# An antibody against a nonstructural protein, one mutant at a time

The starting design is an antibody Fv that sits on its target, a nonstructural protein, mainly through its heavy chain. All structures and binding changes described here come from computation, not from laboratory experiments.

Target: MRIPQPVEFTVADLIAHLATLPQDAKVGVRGGFGGFRPLDEIAPIELVTLYGEDETDRLTLATADPIAQKWMAQESRAGEPFTAIILD

Starting design: VH: EVQLLESGGGLVQPGGSLRLSCAASGFQFNFNRMSWVRQAPGKGLEWVSTITSLGTRSYDAESVKGRFTISRDNSKNTLYLQMNSLRAEDTAVYYCAKVARIYLLFGTIRYLDPWGQGTLVTVSS VL: QSALTQPRSVSGSPGQSVTISCTGTRSDVGLLDSASWYQQHPGKAPKVIIYDVSKRASGVPDRFSGSKSGNTASLTISGLQAEDEADYYCSATSRERTLFGGGTKVTVL

Folding the sequences together gives this model.
């Protein structure tokens, strides 16, 4: 049984990486249906890690979202909630 | 306490221009989409324009597209609406509003909370 | 014309219930899945009372309730009080736009 680990990649790590890129480059993200769109929002979100078998960990919402609650009940072990930044 | 304070309304002739401002405080302005909503005297609410948190995109109602430009300055916590080619039907109280959001696994809940108290724009000869 | 249709007015006596309907057009399929409701007293700014169909905003009494069936959202005010006399707007906010109904005046008899 694994002990849940916090997400290790931070905003500071992202800043360090972005500093190595062309500073006038535009920023895009993947959208649905094979498309791309501009980065529109950077905002806080509350997440939790769900630990799967065979190191298949994934992130889900730490909120009362019914689908997230169902996933947490389906034999996955949940870590402690943490604040992250969503890029959307 | 979250506060939104609109300014810049007034009397203007048809064809004229006006720039509205909305000063925001009490929240992280750069995390939030912002909208303008207007209300003509005795009429209902009409959405005007919305701008993304980073100002990367904006969306305009068809009635104002090409005439109004929403913008923001995240360093000054201020939202703007540049109104050009004004018409009598643009006469309204203009509200600024924060777009509240709740992320879901599939989709995002969005609604307007809070609203400012509004600023009156009158377009008259 | 508004893409969300509301009755122009409804009325009820103190202590009774009133229900305001909000129906979307065919082009707005799914928009009311996260419908919101705004209350506006005369001379005041609107304020949100219901979001995500049925969730009450902070400080809103539990006599306000929201629901949805098909392409129609409903706001019910039970235990009607004089202070509930106001205009009420249904709304849907997507990534690209916000729609409002035409508004309903609630009168307390």
């Amino acid at each position: 049984m694994r002990i849940p680990q916090p997400v290790e990649f931070t905003v500071a790590d992202l800043i360090a990486h972005l500093a190595t890129l062309p500073q006038d480059a535009k920023v895009g993200v993947r959208g649905g249906f094979g498309g791309f769109r501009p980065l529109d929002e950077i905002a806080p979100i509350e997440l939790v890690t769900l630990y799967g078998e065979d190191e298949t960990d994934r992130l889900t919402l730490a909120t009362a979202d019914p689908i997230a609650q169902k996933w947490m009940a389906q034999e996955s072990r949940a870590g402690e909630p943490f604040t992250a930044i969503i890029l959307d | 306490e979250v506060q939104l304070l609109e300014s810049g309304g007034g009397l203007v002739q048809p064809g004229g221009s006006l720039r509205l401002s909305c000063a925001a405080s009490g929240f992280q302005f750069n995390f939030n989409r912002m909208s303008w909503v207007r209300q003509a005297p005795g009429k209902g609410l009409e959405w005007v324009s919305t701008i993304t948190s980073l100002g990367t995109r904006s969306y305009d109602a068809e009635s104002v597209k090409g005439r109004f430009t929403i913008s923001r300055d995240n360093s000054k916590n201020t939202l703007y609406l540049q109104m050009n080619s004004l018409r009598a039907e643009d006469t309204a109280v203009y509200y600024c509003a924060k777009v509240a959001r709740i992320y879901l696994l599939f989709g995002t809940i969005r609604y307007l909370d809070p609203w400012g108290q509004g600023t009156l724009v009158t377009v008259s000869s | 014309q508004s893409a969300l249709t509301q009755p122009r007015s409804v009325s009820g006596s103190p202590g009774q219930s009133v229900t305001i309907s909000c129906t979307g057009t065919r082009s707005d399929v799914g928009l009311l899945d996260s419908a919101s409701w705004y209350q506006q007293h005369p001379g005041k700014a609107p304020k949100v009372i219901i979001y995500d169909v049925s969730k009450r905003a902070s400080g809103v009494p539990d006599r306000f309730s929201g629901s949805k069936s098909g392409n129609t959202a409903s706001l019910t005010i039970s235990g009607l009080q004089a202070e509930d006399e106001a205009d009420y707007y249904c709304s849907a906010t997507s990534r690209e736009r916000t729609l409002f109904g035409g508004g309903t005046k609630v009168t307390v008899l």

H: and L: mark the antibody's heavy and light chains, each numbered sequentially, and unprefixed residues belong to the target.

CDR-H2 lies along the target's R37 to I42 stretch, where H:S53 and H:L54 form backbone hydrogen bonds with D40. Salt bridges join H:R33 to E41, H:R57 to D40, and L:R95 to D40 and D88. H:F31 rests on A43 and P44, while CDR-H3 reaches I45, I86 and a largely hydrophobic patch around I67. Each mutant is compared with the working design, the best one so far.

## The heavy-chain loops

What happens with H:L104->Y + H:L105->F? H:L104 grazes L61 and D65, while H:L105 nestles against L61, D65, I67, A68 and W71 and makes a backbone hydrogen bond with D65. The pair is predicted to destabilize the complex. The tyrosine leans on D65, and the phenylalanine keeps the hydrogen bond but packs only against I67 and W71, suggesting that a rigid ring fits this patch less well. L:R95 also loses its bridge to D88.

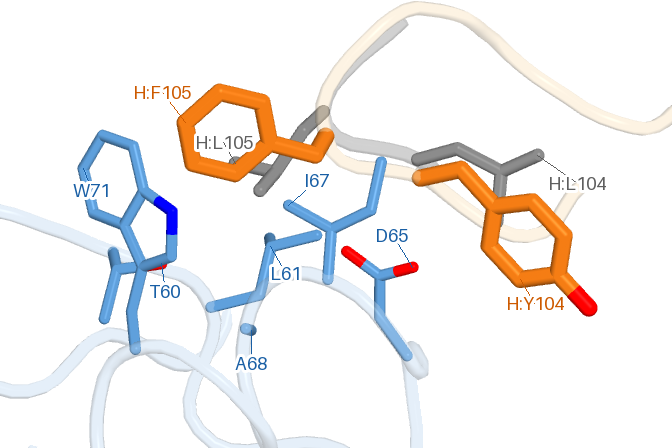
H:L104->Y + H:L105->F near L61, D65, I67 and W71, with old side chains gray, new ones orange and target residues blue. Each close-up shows one of several predicted models, with close polar atoms joined by dashes; the text goes by what most predictions agree on, which may be fewer bonds.

How does H:R57->H + H:F106->V fare, given that the arginine covers P38 and pairs with D40, and the phenylalanine touches I67? Predicted affinity falls. Both replacements only brush those partners, and the H:S53 hydrogen bond to E41 disappears. Histidine, shorter and mostly neutral, is probably a poor substitute beside an aspartate.

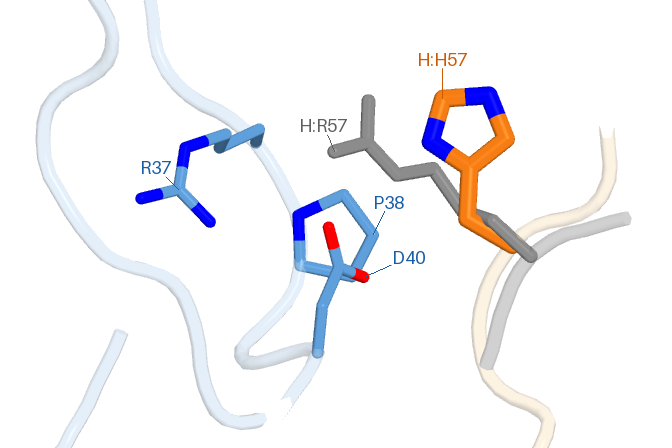
H:R57->H beside R37, P38 and D40.

What about H:F31->E + H:S53->R? The ring lies on A43 and P44, and the serine hydrogen-bonds to D40 and E41. The predicted loss is large, and the model cannot place the mutant reliably. Arginine may be too bulky so near the target backbone, and glutamate may dislike a nonpolar surface.

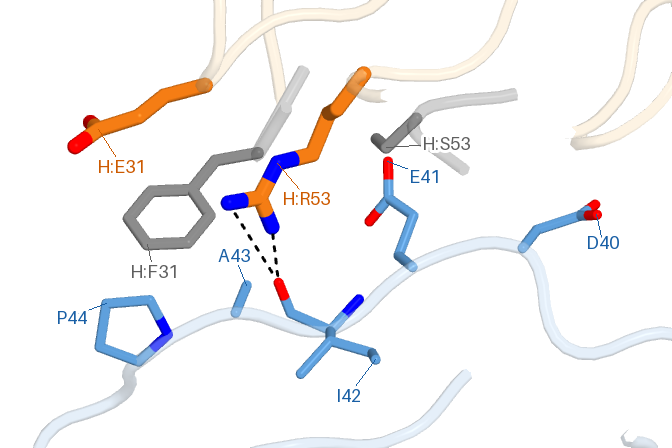
H:F31->E + H:S53->R along the D40 to P44 stretch.

Does H:S53->R + H:R101->S + H:L105->I behave differently? Besides that same serine, it replaces an arginine that skims A43 and P44 and the leucine in the hydrophobic patch. It is expected to hurt badly, again leaving no dependable pose. The shared H:R53 is a suspect, although neither mutant isolates it.

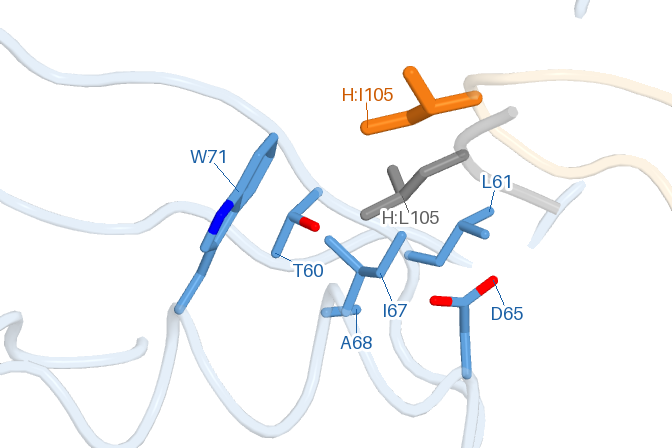
H:L105->I near L61, D65, I67 and W71, with the mutant overlaid on the earlier design's pose.

Can leucine and tyrosine trade places, as in H:Y103->L + H:L105->Y? H:Y103 contacts I45 and I86, and H:L105 spans the patch from L61 to W71. The exchange is expected to reduce affinity. H:L103 keeps both contacts and adds L61, but H:Y105, like the earlier phenylalanine, packs only against I67 and W71. That narrower fit and a lost H:S53 bond to E41 may outweigh new bridges from H:R101 to E41 and D88.

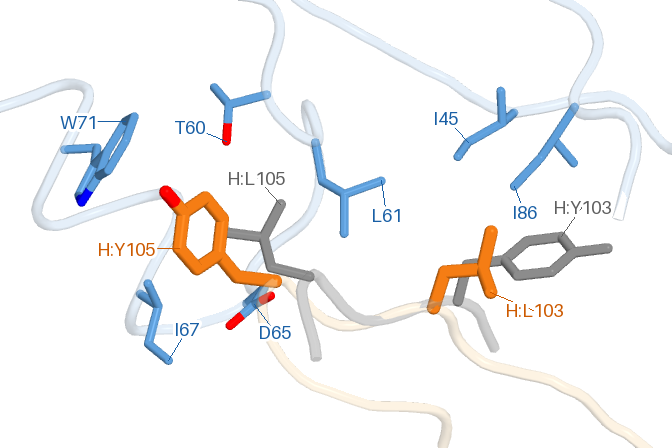
H:Y103->L + H:L105->Y among I45, L61, I67, W71 and I86.

What follows from H:F31->L + H:T52->I + H:R101->K? H:T52 sits against D40, while the other two meet A43 and P44, the arginine only lightly. Predicted affinity falls steeply, and no trustworthy pose emerges. A greasy isoleucine beside charged D40 could be unfavorable, but there are no contacts to confirm this.

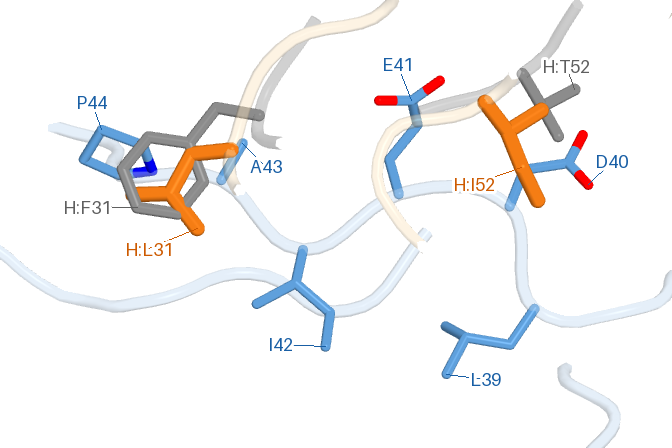
H:F31->L + H:T52->I beside D40, E41, A43 and P44.

Where does H:F31->Y + H:S53->G + H:Y59->F lead? It alters the ring on A43 and P44, the serine bonded to D40 and E41, and a tyrosine at the fringe of D40. The trio is predicted to stabilize the complex and becomes the working design. H:Y31 preserves the packing, H:G53 bonds to D40 and E41 through its backbone, and H:F59 has no lasting contact. Glycine may let the loop settle more comfortably, though H:T56 loses some contact with L39 and D40, and no single substitution can take the credit.

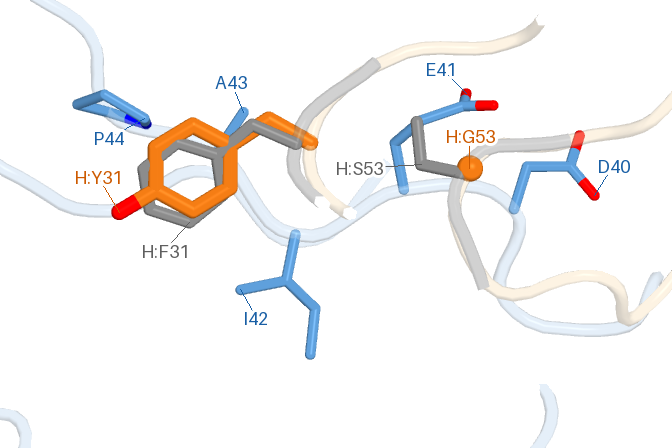
H:F31->Y + H:S53->G along the D40 to P44 stretch.

How do the smaller or reshaped side chains of H:Y31->S + H:L105->I + H:F106->G perform? The originals cover A43 and P44, the hydrophobic patch, and I67, respectively. Predicted affinity is essentially unchanged, so the working design stays. H:S31 touches A43 and hydrogen-bonds to the I42 backbone, perhaps making up for the ring. H:I105 retains L61 and the D65 bond, while H:G106 loses touch, suggesting that some of this packing is dispensable.

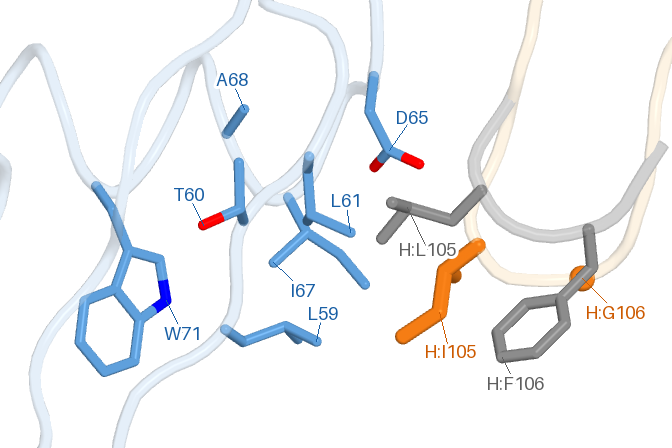
H:L105->I + H:F106->G near L61, D65, I67 and W71.

And H:Y31->L + H:L104->T + H:L105->N, which replaces the same tyrosine, a leucine now resting on D65, and the patch leucine? This combination is expected to hurt. H:N105 hydrogen-bonds to T60 and D65 and still meets L61 and W71, but H:L31 and H:T104 make only glancing contacts. Looser packing at those two positions may be the cost.

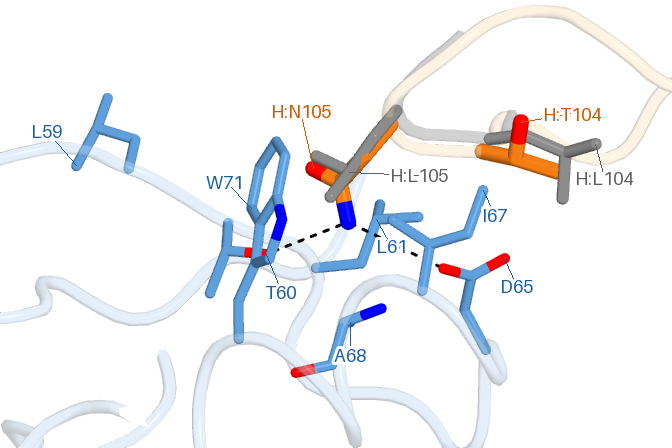
H:L104->T + H:L105->N near T60, L61, D65 and W71.

## The CDR-H3 tip and the light chain

What does a charge in the patch do, in H:L105->D + L:V29->F? The leucine packs from L61 to W71, whereas the valine has no regular target contact. The prediction hardly moves, and neither substitution is kept. H:D105 makes just a hydrogen bond to T60, and L:F29 stays clear of the target. The contacts do not explain why so much packing can be spared.

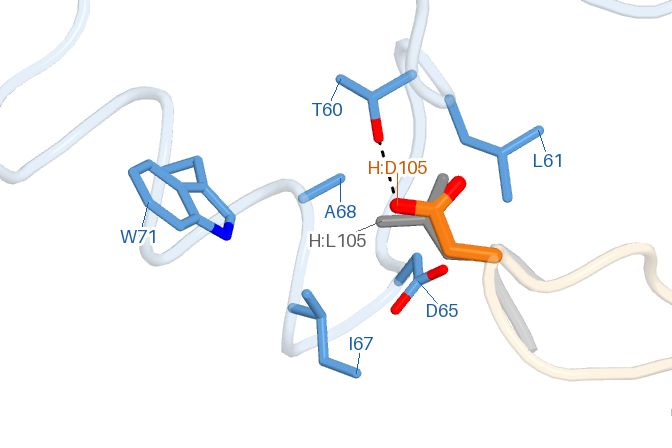
H:L105->D near T60, L61, D65 and I67.

What comes of L:K55->R + L:T98->S, at two positions with no consistent target contact? The pair is expected to enhance affinity, and both join the working design. L:R55 just reaches P66, and L:S98 remains out of contact. So faint a touch hardly accounts for the result, which may reflect an indirect effect on the loops.

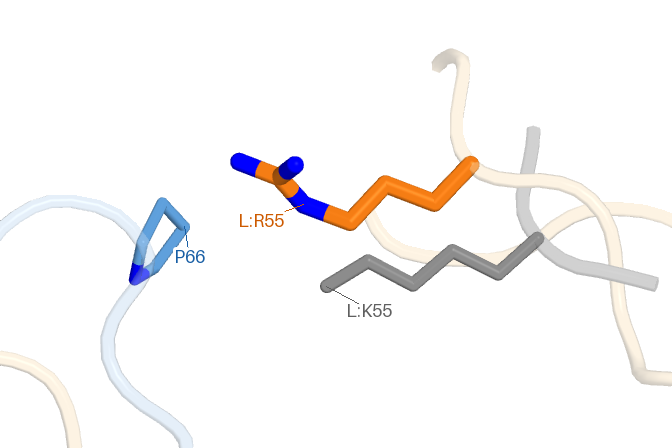
L:K55->R beside P66.

## Around the D40 to P44 strand

How does H:Y31->L + H:G53->S compare? The tyrosine covers A43 and P44, and the glycine's backbone bonds to D40 and E41. The result is a predicted loss. Serine keeps both bonds and adds packing on E41, but leucine holds only P44, and H:R101 slips off E41. Every mutant containing H:L31 has scored poorly, which points toward the leucine without clearing the serine.

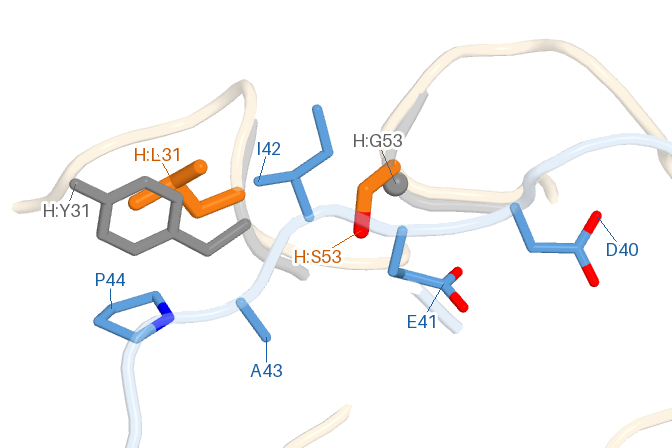
H:Y31->L + H:G53->S along the D40 to P44 stretch.

What is the effect of H:T56->M + H:R101->K, where threonine hydrogen-bonds to the L39 backbone and arginine lies against E41? It is predicted to destabilize the complex. Lysine forms salt bridges with E41 and D88, yet methionine, lacking a hydroxyl, leaves the target, and H:R33 loses its packing on E41. The new bridges apparently do not cover these losses.

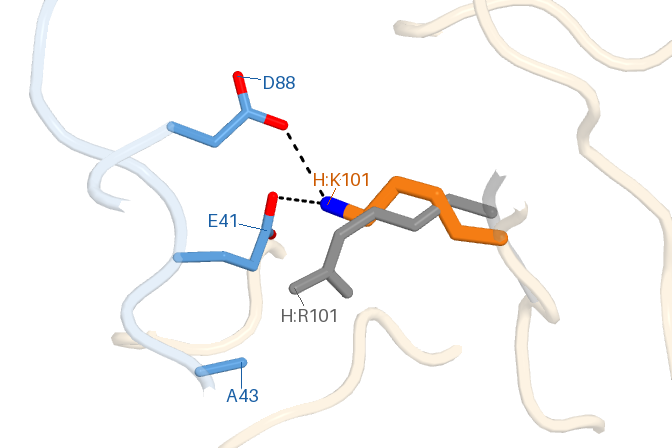
H:R101->K near E41, A43 and D88.

What do the rings of H:L54->Y + H:R57->F bring? H:L54 packs along L39 to I42 and bonds to the D40 backbone, while H:R57 touches R37 and P38 and pairs with D40. Predicted affinity falls sharply. Tyrosine reaches only I42, phenylalanine meets P38 and D40 without a salt bridge, and the backbone bonds of both H:53 and H:54 vanish. The larger side chain at H:54 probably pushes the loop off the strand.

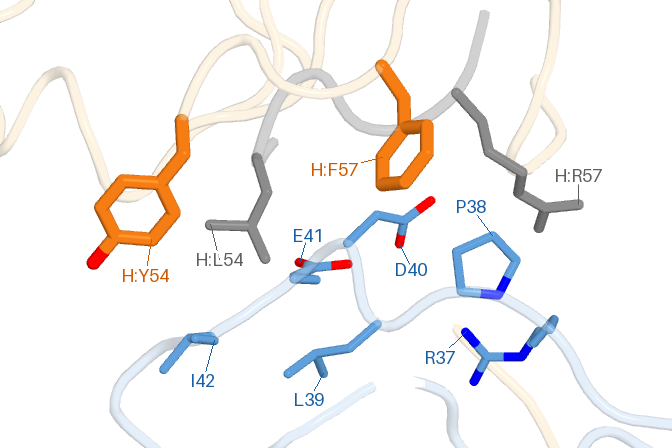
H:L54->Y + H:R57->F along the R37 to I42 stretch.

Does it matter if H:R57 stays, as in H:G53->T + H:L54->Y, which changes both residues paired with the D40 backbone? The predicted loss is again large. Threonine hydrogen-bonds to the D40 and I42 backbones, but the original backbone pairing is gone, and tyrosine once more touches only I42. The repeat strengthens the case against a ring at H:54.

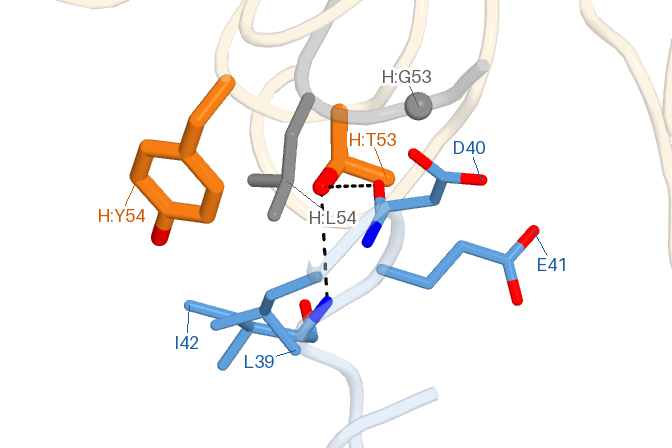
H:G53->T + H:L54->Y beside L39, D40, E41 and I42.

Where does H:Y31->M + H:G53->V + H:R101->K land? The tyrosine lies on A43 and P44, the glycine bonds to D40 and E41, and the arginine leans on E41. It is expected to reduce affinity greatly, and its placement is too uncertain to interpret. Branched valine may crowd the strand, consistent with the threonine and arginine mutants at H:53.

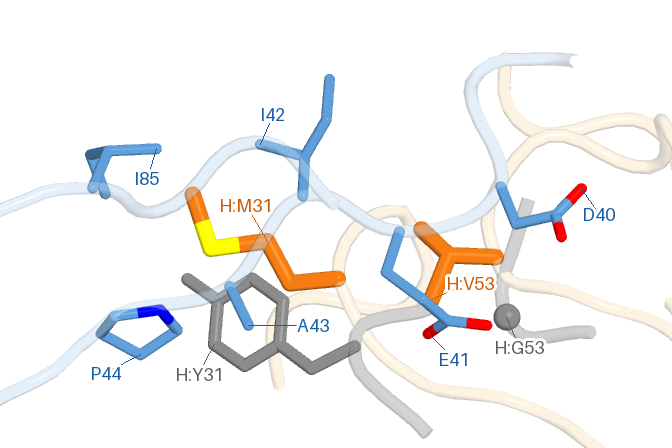
H:Y31->M + H:G53->V along the D40 to P44 stretch.

What about H:L54->I + H:R101->E + H:Y103->L? The leucine spans L39 to I42, the arginine meets E41, and the tyrosine now packs against I45, I86 and D88, hydrogen-bonding to D88. This mutant is predicted to destabilize the complex severely. Isoleucine keeps the D40 backbone bond and most packing, but H:E101 puts a negative charge beside E41, and H:L103 retains only I86. Repulsion and the lost tyrosine contacts are the likeliest causes.

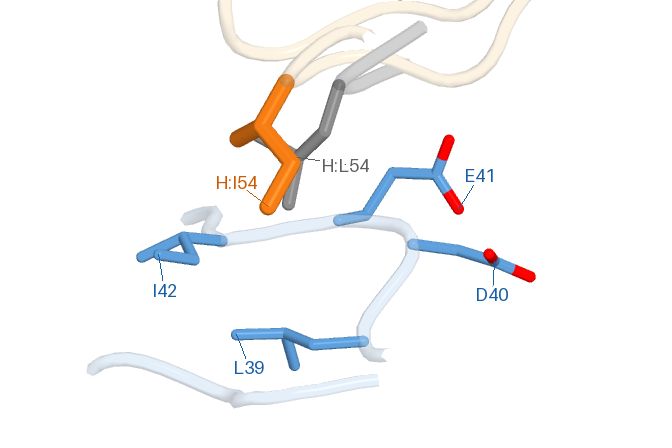
H:L54->I beside L39, D40, E41 and I42.

## The interface as a whole

The best design carries H:F31->Y + H:S53->G + H:Y59->F + L:K55->R + L:T98->S. Its predicted affinity is far above the starting design's, although its modelled interface is only moderately confident.

Final design: VH: EVQLLESGGGLVQPGGSLRLSCAASGFQFNYNRMSWVRQAPGKGLEWVSTITGLGTRSFDAESVKGRFTISRDNSKNTLYLQMNSLRAEDTAVYYCAKVARIYLLFGTIRYLDPWGQGTLVTVSS VL: QSALTQPRSVSGSPGQSVTISCTGTRSDVGLLDSASWYQQHPGKAPKVIIYDVSRRASGVPDRFSGSKSGNTASLTISGLQAEDEADYYCSATSRERSLFGGGTKVTVL

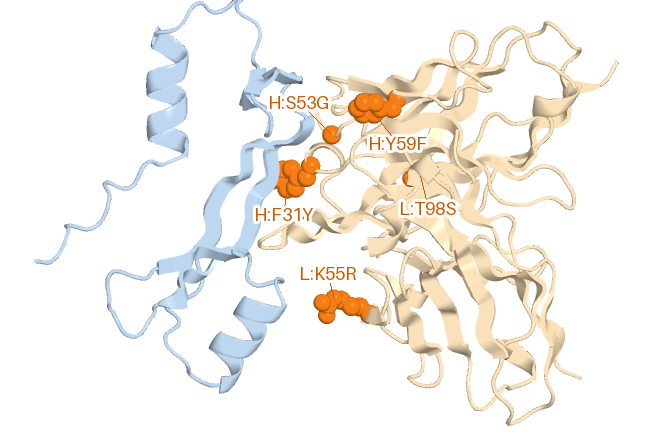
The whole final complex, with the target pale blue, the antibody pale orange and side chains that differ from the start as orange spheres.

Because substitutions came in groups, the lessons for individual positions are inferences. Above all, the predictions favor CDR-H2 pairing with the backbone at D40. That suggests a very small residue at H:53, with glycine in the best design, leucine at H:54, and threonines at H:52 and H:56. Bulky or branched residues at H:53 and tyrosine at H:54 accompany large predicted losses.

Around acidic D40, E41 and D88, the predictions favor keeping H:R33, H:R57, H:R101 and L:R95 and avoiding glutamate at H:101, though extra salt bridges do not guarantee a predicted gain. Tyrosine suits H:103, where it can both pack and hydrogen-bond. It also suits H:31 over A43 and P44, where serine appears tolerable and leucine does not.

The patch near I67 seems more forgiving. The best design keeps leucines at H:104 and H:105, but isoleucine and even aspartate at H:105 occur in mutants with no predicted loss, whereas aromatic rings there are disfavored. At the margin, the predictions favor L:R55 together with L:S98, for reasons the contacts leave open.